# Substitutions in a nanobody against Povalibacter aldoketomutase

The nanobody (VHH) covered a surface of Povalibacter aldoketomutase formed by two helices and the loops that follow them. This patch mixed charged side chains with leucine, isoleucine, alanine and glycine, the smallest of which leave the backbone within reach of a binder.

Target sequence: MHLQYVSFNVPDVERSCDFYIGLLGMSRQGSIDLGNGITETLLGCESAVSAPGAGIILMHDANRDKPYERGNAFSRIIFNVPDIAGMIERLQAAGVRVVKPPTQVESQNLVYALVKDPDGFLVELLESRRR

Starting nanobody: QVQLQESGGGLVQAGGSLRLSCAKSGRTIYPALMGWFRQAPGKEREFVAAILGYSGSINYADSVKGRFTILRDKGMNTAYLQMNSLEPEDTAVYYCAAVFPLGGGGGPETFWGQGTQVTVSS

In silico complex, binder last:
């Protein structure tokens, strides 16, 4: 058994693609038209759907005119990244809110940062220092 | 290979205007972001303005809002920075930047131009 996708609703697929594809470097694996104005956009860290590692699904309802309520129970999505400083620079240029700047955790041999996605979901970036 | 070439820098008096251009060449890859940064002597490089490739959203640094405007052509082969109401504190080397989603597991990469000098005299 493998975790394949985590799915969440987004009001603007192109805005989410700026963040997850353009800035974080996820790949668009495909899209599914579910009918009645509902689409799924499948994102992964590699282009193949069968690749190891979890992906995300951006759910969009073209007929919805009310904002989504994020709630307070979902914590964050975590990405391992090869260059956290370079990524934070690109995210800041795009207007992404940085909640926590790159911070070293010596006991864990890593650097982490916290940002918000376009819809206010918390995203953690990790860089391992084991190079 | 992608290359970025800035132009339009120079000397201008306070209150004046300049337009910077950045031309992308080498490939027809559509960038995820095109933008402008600047670096004054003895300071760190700072963000000025950017436009995002998927949504077309625009972001400005607070220090330039209302005075500077980022523009692009339809293909994002050229980005412009219209700089109005220039102040001596705007004096810097201005760099064009572009982010490309590079395939093959490399992830996004930032490409930089060589920079163009903008000098605002009082």
């Amino acid at each position: 058994m493998h975790l394949q996708y985590v799915s969440f609703n987004v009001p603007d697929v192109e805005r989410s693609c700026d963040f997850y594809i353009g800035l974080l470097g996820m790949s668009r694996q495909g899209s599914i038209d579910l009918g009645n104005g509902i689409t799924e956009t499948l994102l992964g860290c590699e282009s193949a759907v069968s690749a190891p590692g979890a992906g995300i699904i951006l759910m969009h309802d073209a007929n919805r005119d009310k904002p989504y309520e994020r709630g307070n129970a979902f914590s964050r999505i975590i990405f391992n990244v090869p260059d956290i400083a370079g990524m934070i620079e690109r995210l800041q240029a795009a207007g992404v809110r940085v909640v926590k700047p790159p911070t070293q955790v010596e006991s864990q041999n890593l650097v982490y940062a916290l940002v918000k996605d376009p819809d206010g979901f918390l995203v953690e970036l990790l860089e391992s220092r084991r190079r | 290979q992608v290359q970025l070439q800035e132009s339009g820098g120079g000397l201008v008096q306070a209150g004046g205007s300049l337009r910077l251009s950045c031309a992308k060449s080498g490939r027809t890859i559509y960038p995820a972001l095109m933008g402008w940064f600047r670096q004054a002597p003895g300071k760190e490089r700072e963000f000025v303005a950017a436009i995002l490739g998927y949504s077309g959203s625009i972001n400005y640094a607070d220090s330039v809002k209302g005075r500077f405007t980022i523009l692009r052509d339809k293909g994002m082969n050229t980005a412009y920075l219209q700089m109005n109401s220039l102040e001596p504190e705007d004096t810097a080397v201005y760099y064009c930047a572009a982010v490309f989603p590079l395939g093959g597991g490399g992830g996004p990469e930032t490409f930089w131009g060589q920079g163009t000098q903008v000098t605002v005299s009082s």

All structures were computational predictions, and every effect on binding was judged from those models rather than measured. Residues are numbered sequentially along each chain, not by an antibody scheme.

In the starting model, Tyr54 and Ser55 of the binder's CDR2 lay along the first helix, around target Glu14 and Asp18, and CDR1 Ala32 met target Gly22. Binder Leu33, Phe37, Phe47 and Asn59 gathered around target Ala93 on the second helix, while binder Arg45 formed a salt bridge with target Glu89. From CDR3, Val99 rested on target Arg90, and Pro108 on target Leu23, Leu24 and Gly25. This design served as the first parent sequence.

## S55R + T110E

The S55R + T110E mutant was a far poorer predicted binder. In the parent, binder Ser55 lay against target Glu14 and Arg15 and hydrogen-bonded to Asp18 through both its backbone and its hydroxyl, while CDR3 Thr110 only grazed target Arg90. The mutant could not be placed reliably on the target. Losing the hydroxyl and putting a long cation near Arg15 may have been responsible, although T110E could have contributed. Neither substitution was kept.

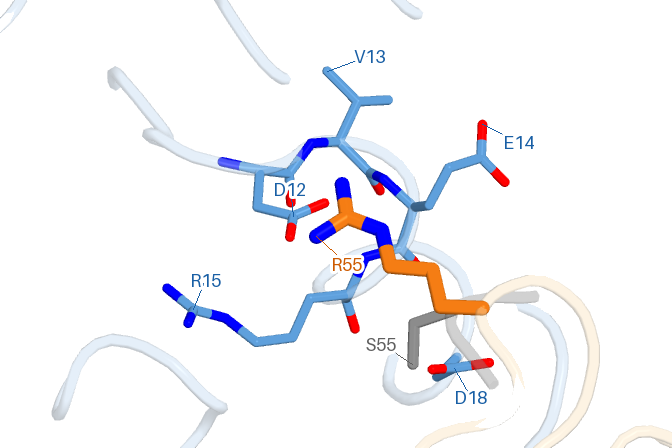
S55R laid onto the parent's pose near target Glu14, Arg15 and Asp18, with the old side chain gray, the new one orange and target residues blue. The close-ups each come from a single predicted structure, whose polar contacts are dashed; the text follows the consensus of the predictions, so the two can differ.

## L52N + G103P

L52N + G103P sharply reduced predicted binding. CDR2 Leu52 had spanned the two helices, touching target Asp18 and Ala94, whereas CDR3 Gly103 had no lasting contact. No dependable complex emerged. Polar asparagine probably made a poor replacement for the leucine's packing surface, but this pair alone could not exclude an effect of the proline.

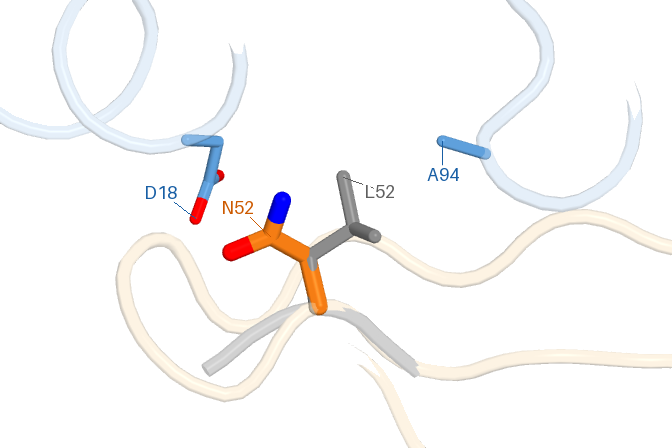
L52N overlaid on the parent's pose, with target Asp18 and Ala94.

## A32L

Predicted affinity decreased greatly with A32L alone. Binder Ala32 had sat against target Gly22, at the end of the first helix, and the leucine mutant had no well-defined binding position. Because glycine lets a partner come close to the backbone, the likely explanation was a lack of room for a bulky side chain.

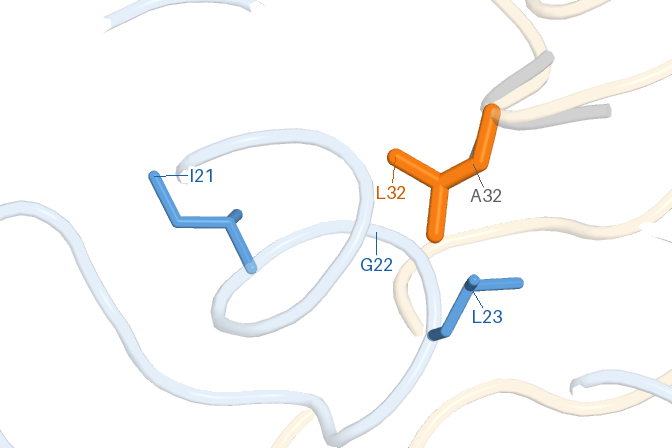
A32L overlaid on the parent's pose, beside target Ile21, Gly22 and Leu23.

## S55P + V99L

S55P + V99L was predicted to weaken binding severely, and its placement on the target was uncertain. Proline has neither the hydroxyl nor the backbone NH that binder Ser55 could offer target Asp18. Leucine also changed the shape of the side chain that had rested on target Arg90, so either substitution might have caused the loss.

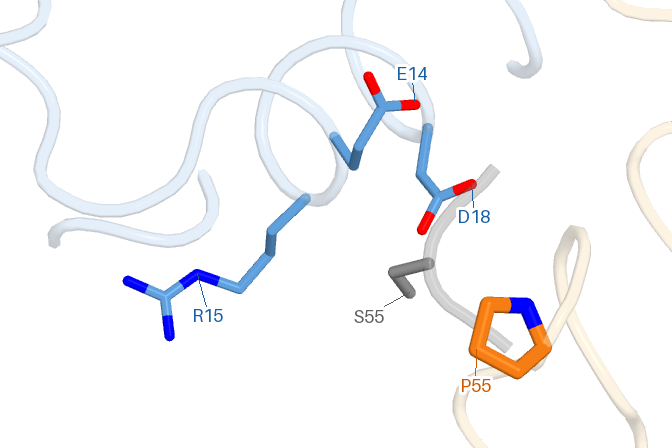
S55P superimposed on the parent's pose, with target Glu14, Arg15 and Asp18.

## L52I + N59L

With L52I + N59L, predicted binding was greatly reduced. CDR2 Asn59 had hydrogen-bonded to the backbone of target Ala93 and lain over Ala94 and Gly95. The mutant gave no trustworthy pose, but a leucine side chain cannot make that bond, and isoleucine's branch next to the backbone may have fitted poorly between target Asp18 and Ala94. The starting design remained the parent sequence.

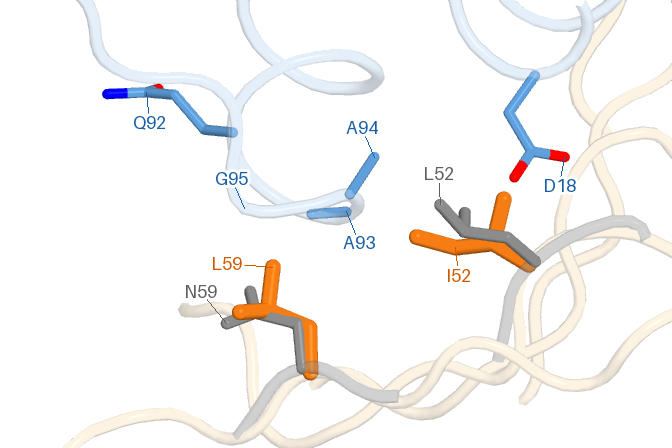
L52I + N59L laid onto the parent's pose, with target Asp18, Ala93, Ala94 and Gly95.

## A32S + F100V

A32S + F100V improved predicted binding and became the parent sequence. Binder Ser32 preserved alanine's contact with target Gly22 and added a hydrogen bond to its backbone. CDR3 position 100 made no steady contact as either phenylalanine or valine. Serine plausibly suited a space too tight for leucine while satisfying an exposed backbone group, though a contribution from F100V could not be separated out.

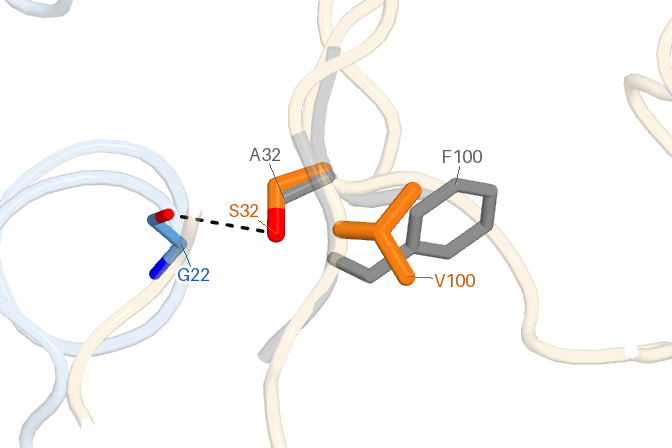
A32S + F100V, shown with target Gly22.

## Y54F + P108R

Against the new parent, Y54F + P108R was a much poorer predicted binder. Binder Tyr54 had covered target Glu14, Cys17, Asp18 and Ile21, with its backbone bonded to Asp18, and binder Pro108 had lain on target Leu23 through Gly25. No reliable arrangement was found for the mutant. Phenylalanine removed only a hydroxyl, whereas arginine put a flexible, charged chain at a largely nonpolar spot. The latter seemed more disruptive, but neither was tested alone.

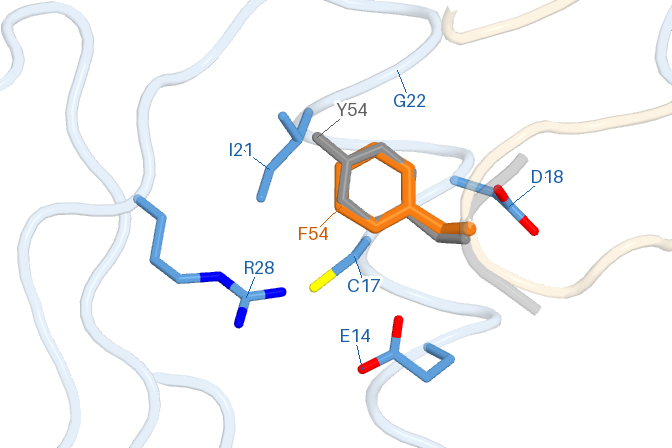
Y54F among target residues including Glu14, Cys17, Asp18 and Ile21.

## L52Y + S55E

L52Y + S55E was predicted to diminish binding. Binder Tyr52 retained the contacts with target Asp18 and Ala94 and also reached Leu23. Binder Glu55, however, gave up serine's hydrogen bonds to Asp18 and brought a negative charge close to target Glu14. Neighboring binder Tyr54 lost its packing against target Cys17, Asp18 and Ile21.

New contacts on the second helix, from binder Phe37 to target Glu89 and binder Ala50 to target Ala93, did not compensate. Charge repulsion, the larger ring or both may have pushed CDR2 away from the first helix.

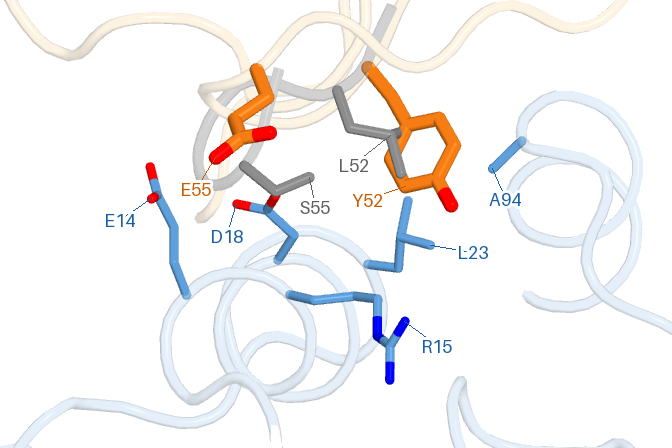
L52Y + S55E with target Glu14, Arg15, Asp18, Leu23 and Ala94.

## G53R

Predicted affinity increased with G53R, which was carried forward. CDR2 Gly53 had scarcely reached target Asp18, whereas Arg53 hydrogen-bonded to it through its backbone, as binder Tyr54 and Ser55 did. Consecutive backbone NH groups are well suited to holding a carboxylate. The positive charge may also have complemented this acidic area, but no salt bridge was seen.

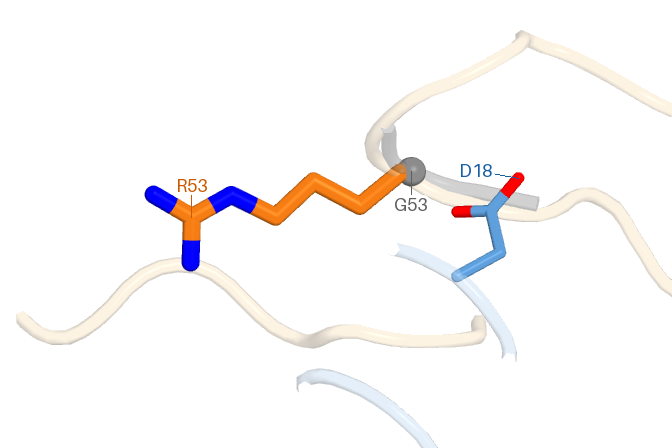
G53R beside target Asp18.

## G103P

G103P left predicted binding essentially unchanged and was not adopted. Neither glycine nor proline at this CDR3 position engaged the target consistently. This tolerance suggested that L52N had driven the earlier loss with L52N + G103P, although the parent sequence had changed since then.

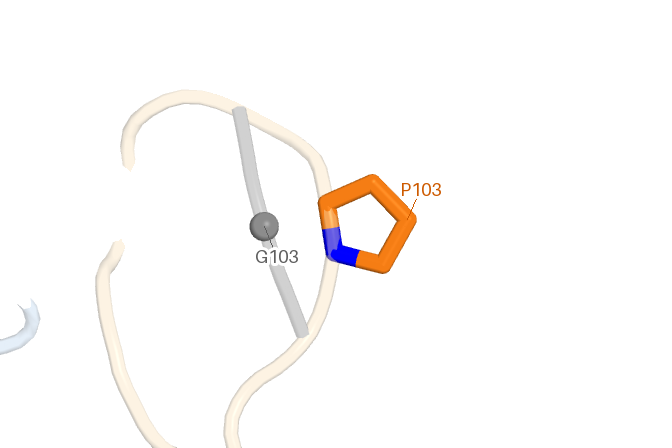
G103P, with no target residue near enough to be drawn.

## Y30S + V99I

The Y30S + V99I mutant was a poorer predicted binder. CDR1 position 30 had no stable contact before or after, and binder Ile99 rested on target Arg90 as valine had. Elsewhere, binder Asn59 moved its hydrogen bond from the backbone of target Ala93 to that of Ala94 and lost its packing on Ala94 and Gly95, while binder Phe37 gained contact with Ala93. The larger isoleucine may have shifted the nanobody along the second helix.

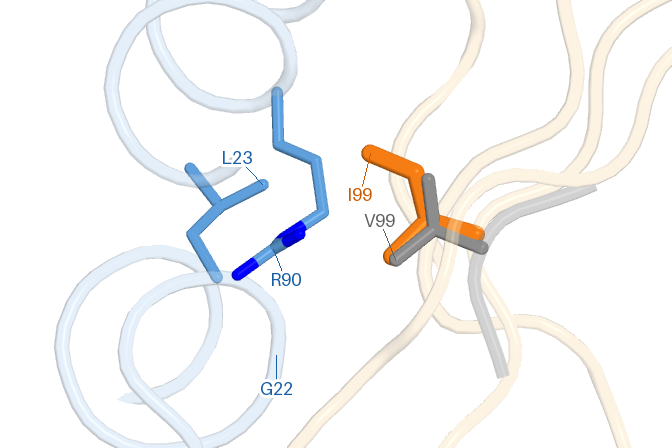
V99I with target Gly22, Leu23 and Arg90.

## V99I + G104S

V99I + G104S was predicted to weaken binding. Binder Ile99 again kept the contact with target Arg90, and CDR3 Ser104 brushed target Ser47 where glycine had made no regular contact. These contacts did not explain the decline, but V99I was common to this mutant and the previous one, making it the likelier cause.

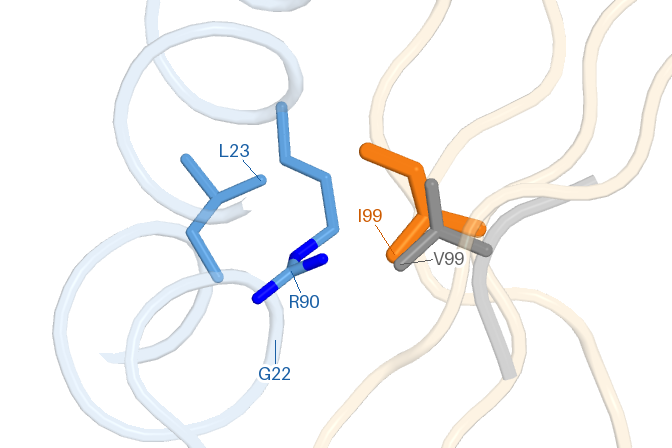
V99I in this mutant, near target Gly22, Leu23 and Arg90.

## L33A + L102R

Predicted binding was about the same with L33A + L102R, so the parent sequence was retained. Binder Leu33 had covered target Ala93 and Ala94, but alanine only skimmed Ala94. CDR3 position 102 had no persistent contact in either form.

Binder Phe47 moved from target Ala93 to Ala94 and Gly95, and binder Phe37 picked up Ala93. This aromatic repacking may have offset both the smaller side chain and the loss of two polar links, from binder Arg45 to target Glu89 and from binder Asn59 to the Ala93 backbone.

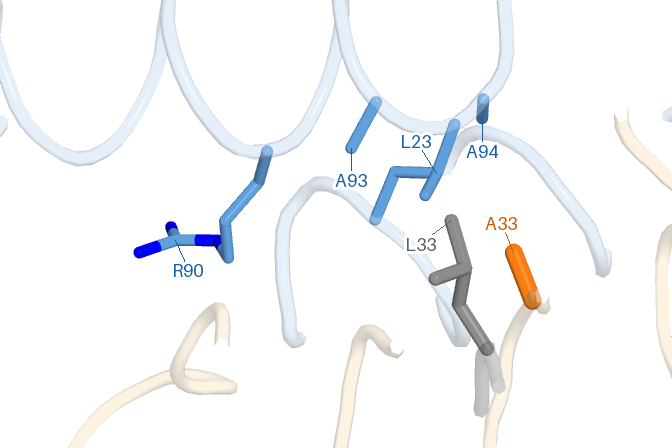
L33A with target Leu23, Arg90, Ala93 and Ala94.

## Y30S

On its own, Y30S made no appreciable difference to predicted affinity and was not kept. Neither tyrosine nor serine held a contact with the target. Since the same parent had been used for Y30S + V99I, this result strengthened the case against isoleucine at binder position 99.

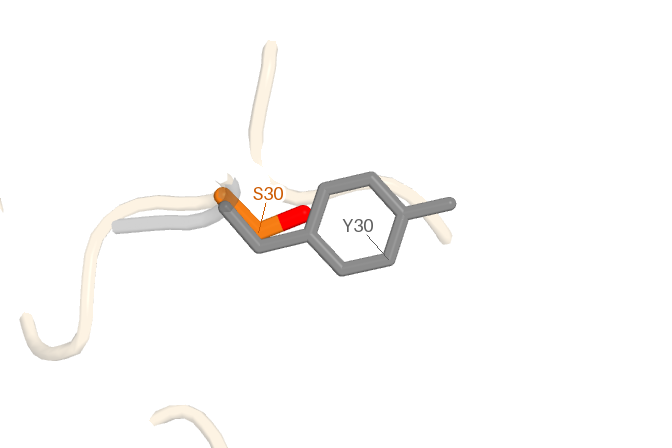
Y30S, with no target residue within drawing range.

## I58T + G103P

I58T + G103P was predicted to boost binding, and both substitutions were adopted. Neither CDR2 position 58 nor CDR3 position 103 touched the target steadily before or after, so direct contacts offered no explanation. G103P alone had been neutral in this parent, which pointed to I58T or to the combination. Threonine might have acted indirectly, by adjusting the strand that carries binder Asn59.

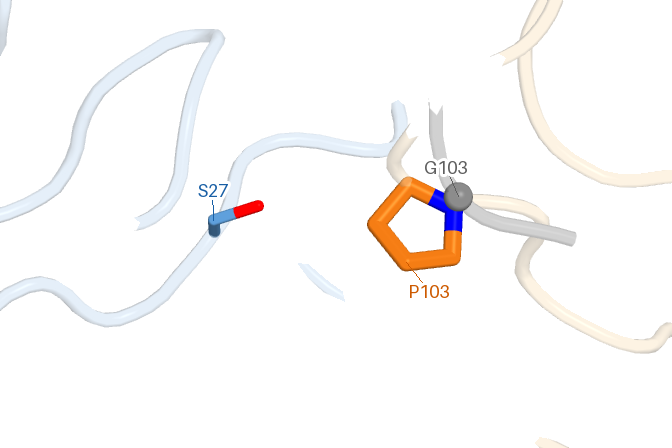
G103P, shown with target Ser27.

## A32S + G53R + I58T + F100V + G103P

The best design overall combined these substitutions. It was a far better predicted binder than the starting nanobody, and its interface was modelled with confidence.

Final nanobody: QVQLQESGGGLVQAGGSLRLSCAKSGRTIYPSLMGWFRQAPGKEREFVAAILRYSGSTNYADSVKGRFTILRDKGMNTAYLQMNSLEPEDTAVYYCAAVVPLPGGGGPETFWGQGTQVTVSS

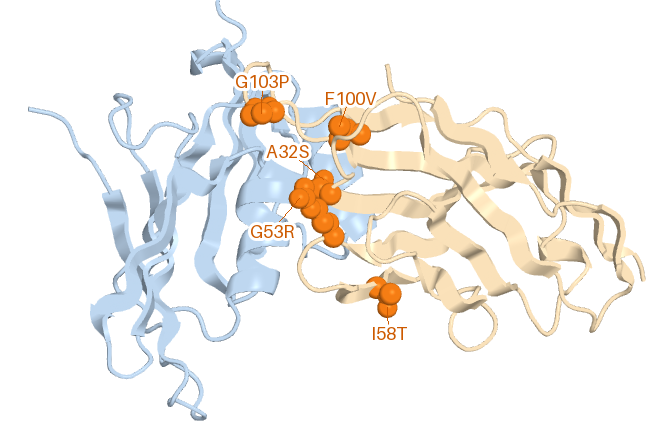
The whole final complex, with the target pale blue, the binder pale orange and side chains that differ from the start as orange spheres.

On the target's first helix, the predictions favored a CDR2 that surrounded Asp18 with hydrogen bonds from the backbones of binder Arg53, Tyr54 and Ser55 and from the Ser55 hydroxyl. Tyr54 supplied a broad aromatic surface, and binder Leu52 bridged to target Ala94. Opposite target Gly22, they favored a small residue at binder position 32, with serine able to bond to the backbone.

Around the second helix, the favored design placed nonpolar binder Leu33 and Phe47 on the target's alanines, although a mutant with alanine at position 33 was tolerated. Binder Asn59 offered a polar amide to the backbones of target Gln92 and Ala93. Compact binder Val99 rested on target Arg90, and binder Pro108 bonded to that arginine through its backbone while touching target Gly25.

The predictions argued most directly against bulk at binder position 32, and next against enlarging Val99. With less certainty, because the substitutions came in pairs, they also disfavored charge or proline at position 55, replacement of Leu52, leucine at position 59, and Y54F + P108R. Overall, they favored close-fitting side chains and hydrogen bonds to Asp18 and the target's exposed backbone.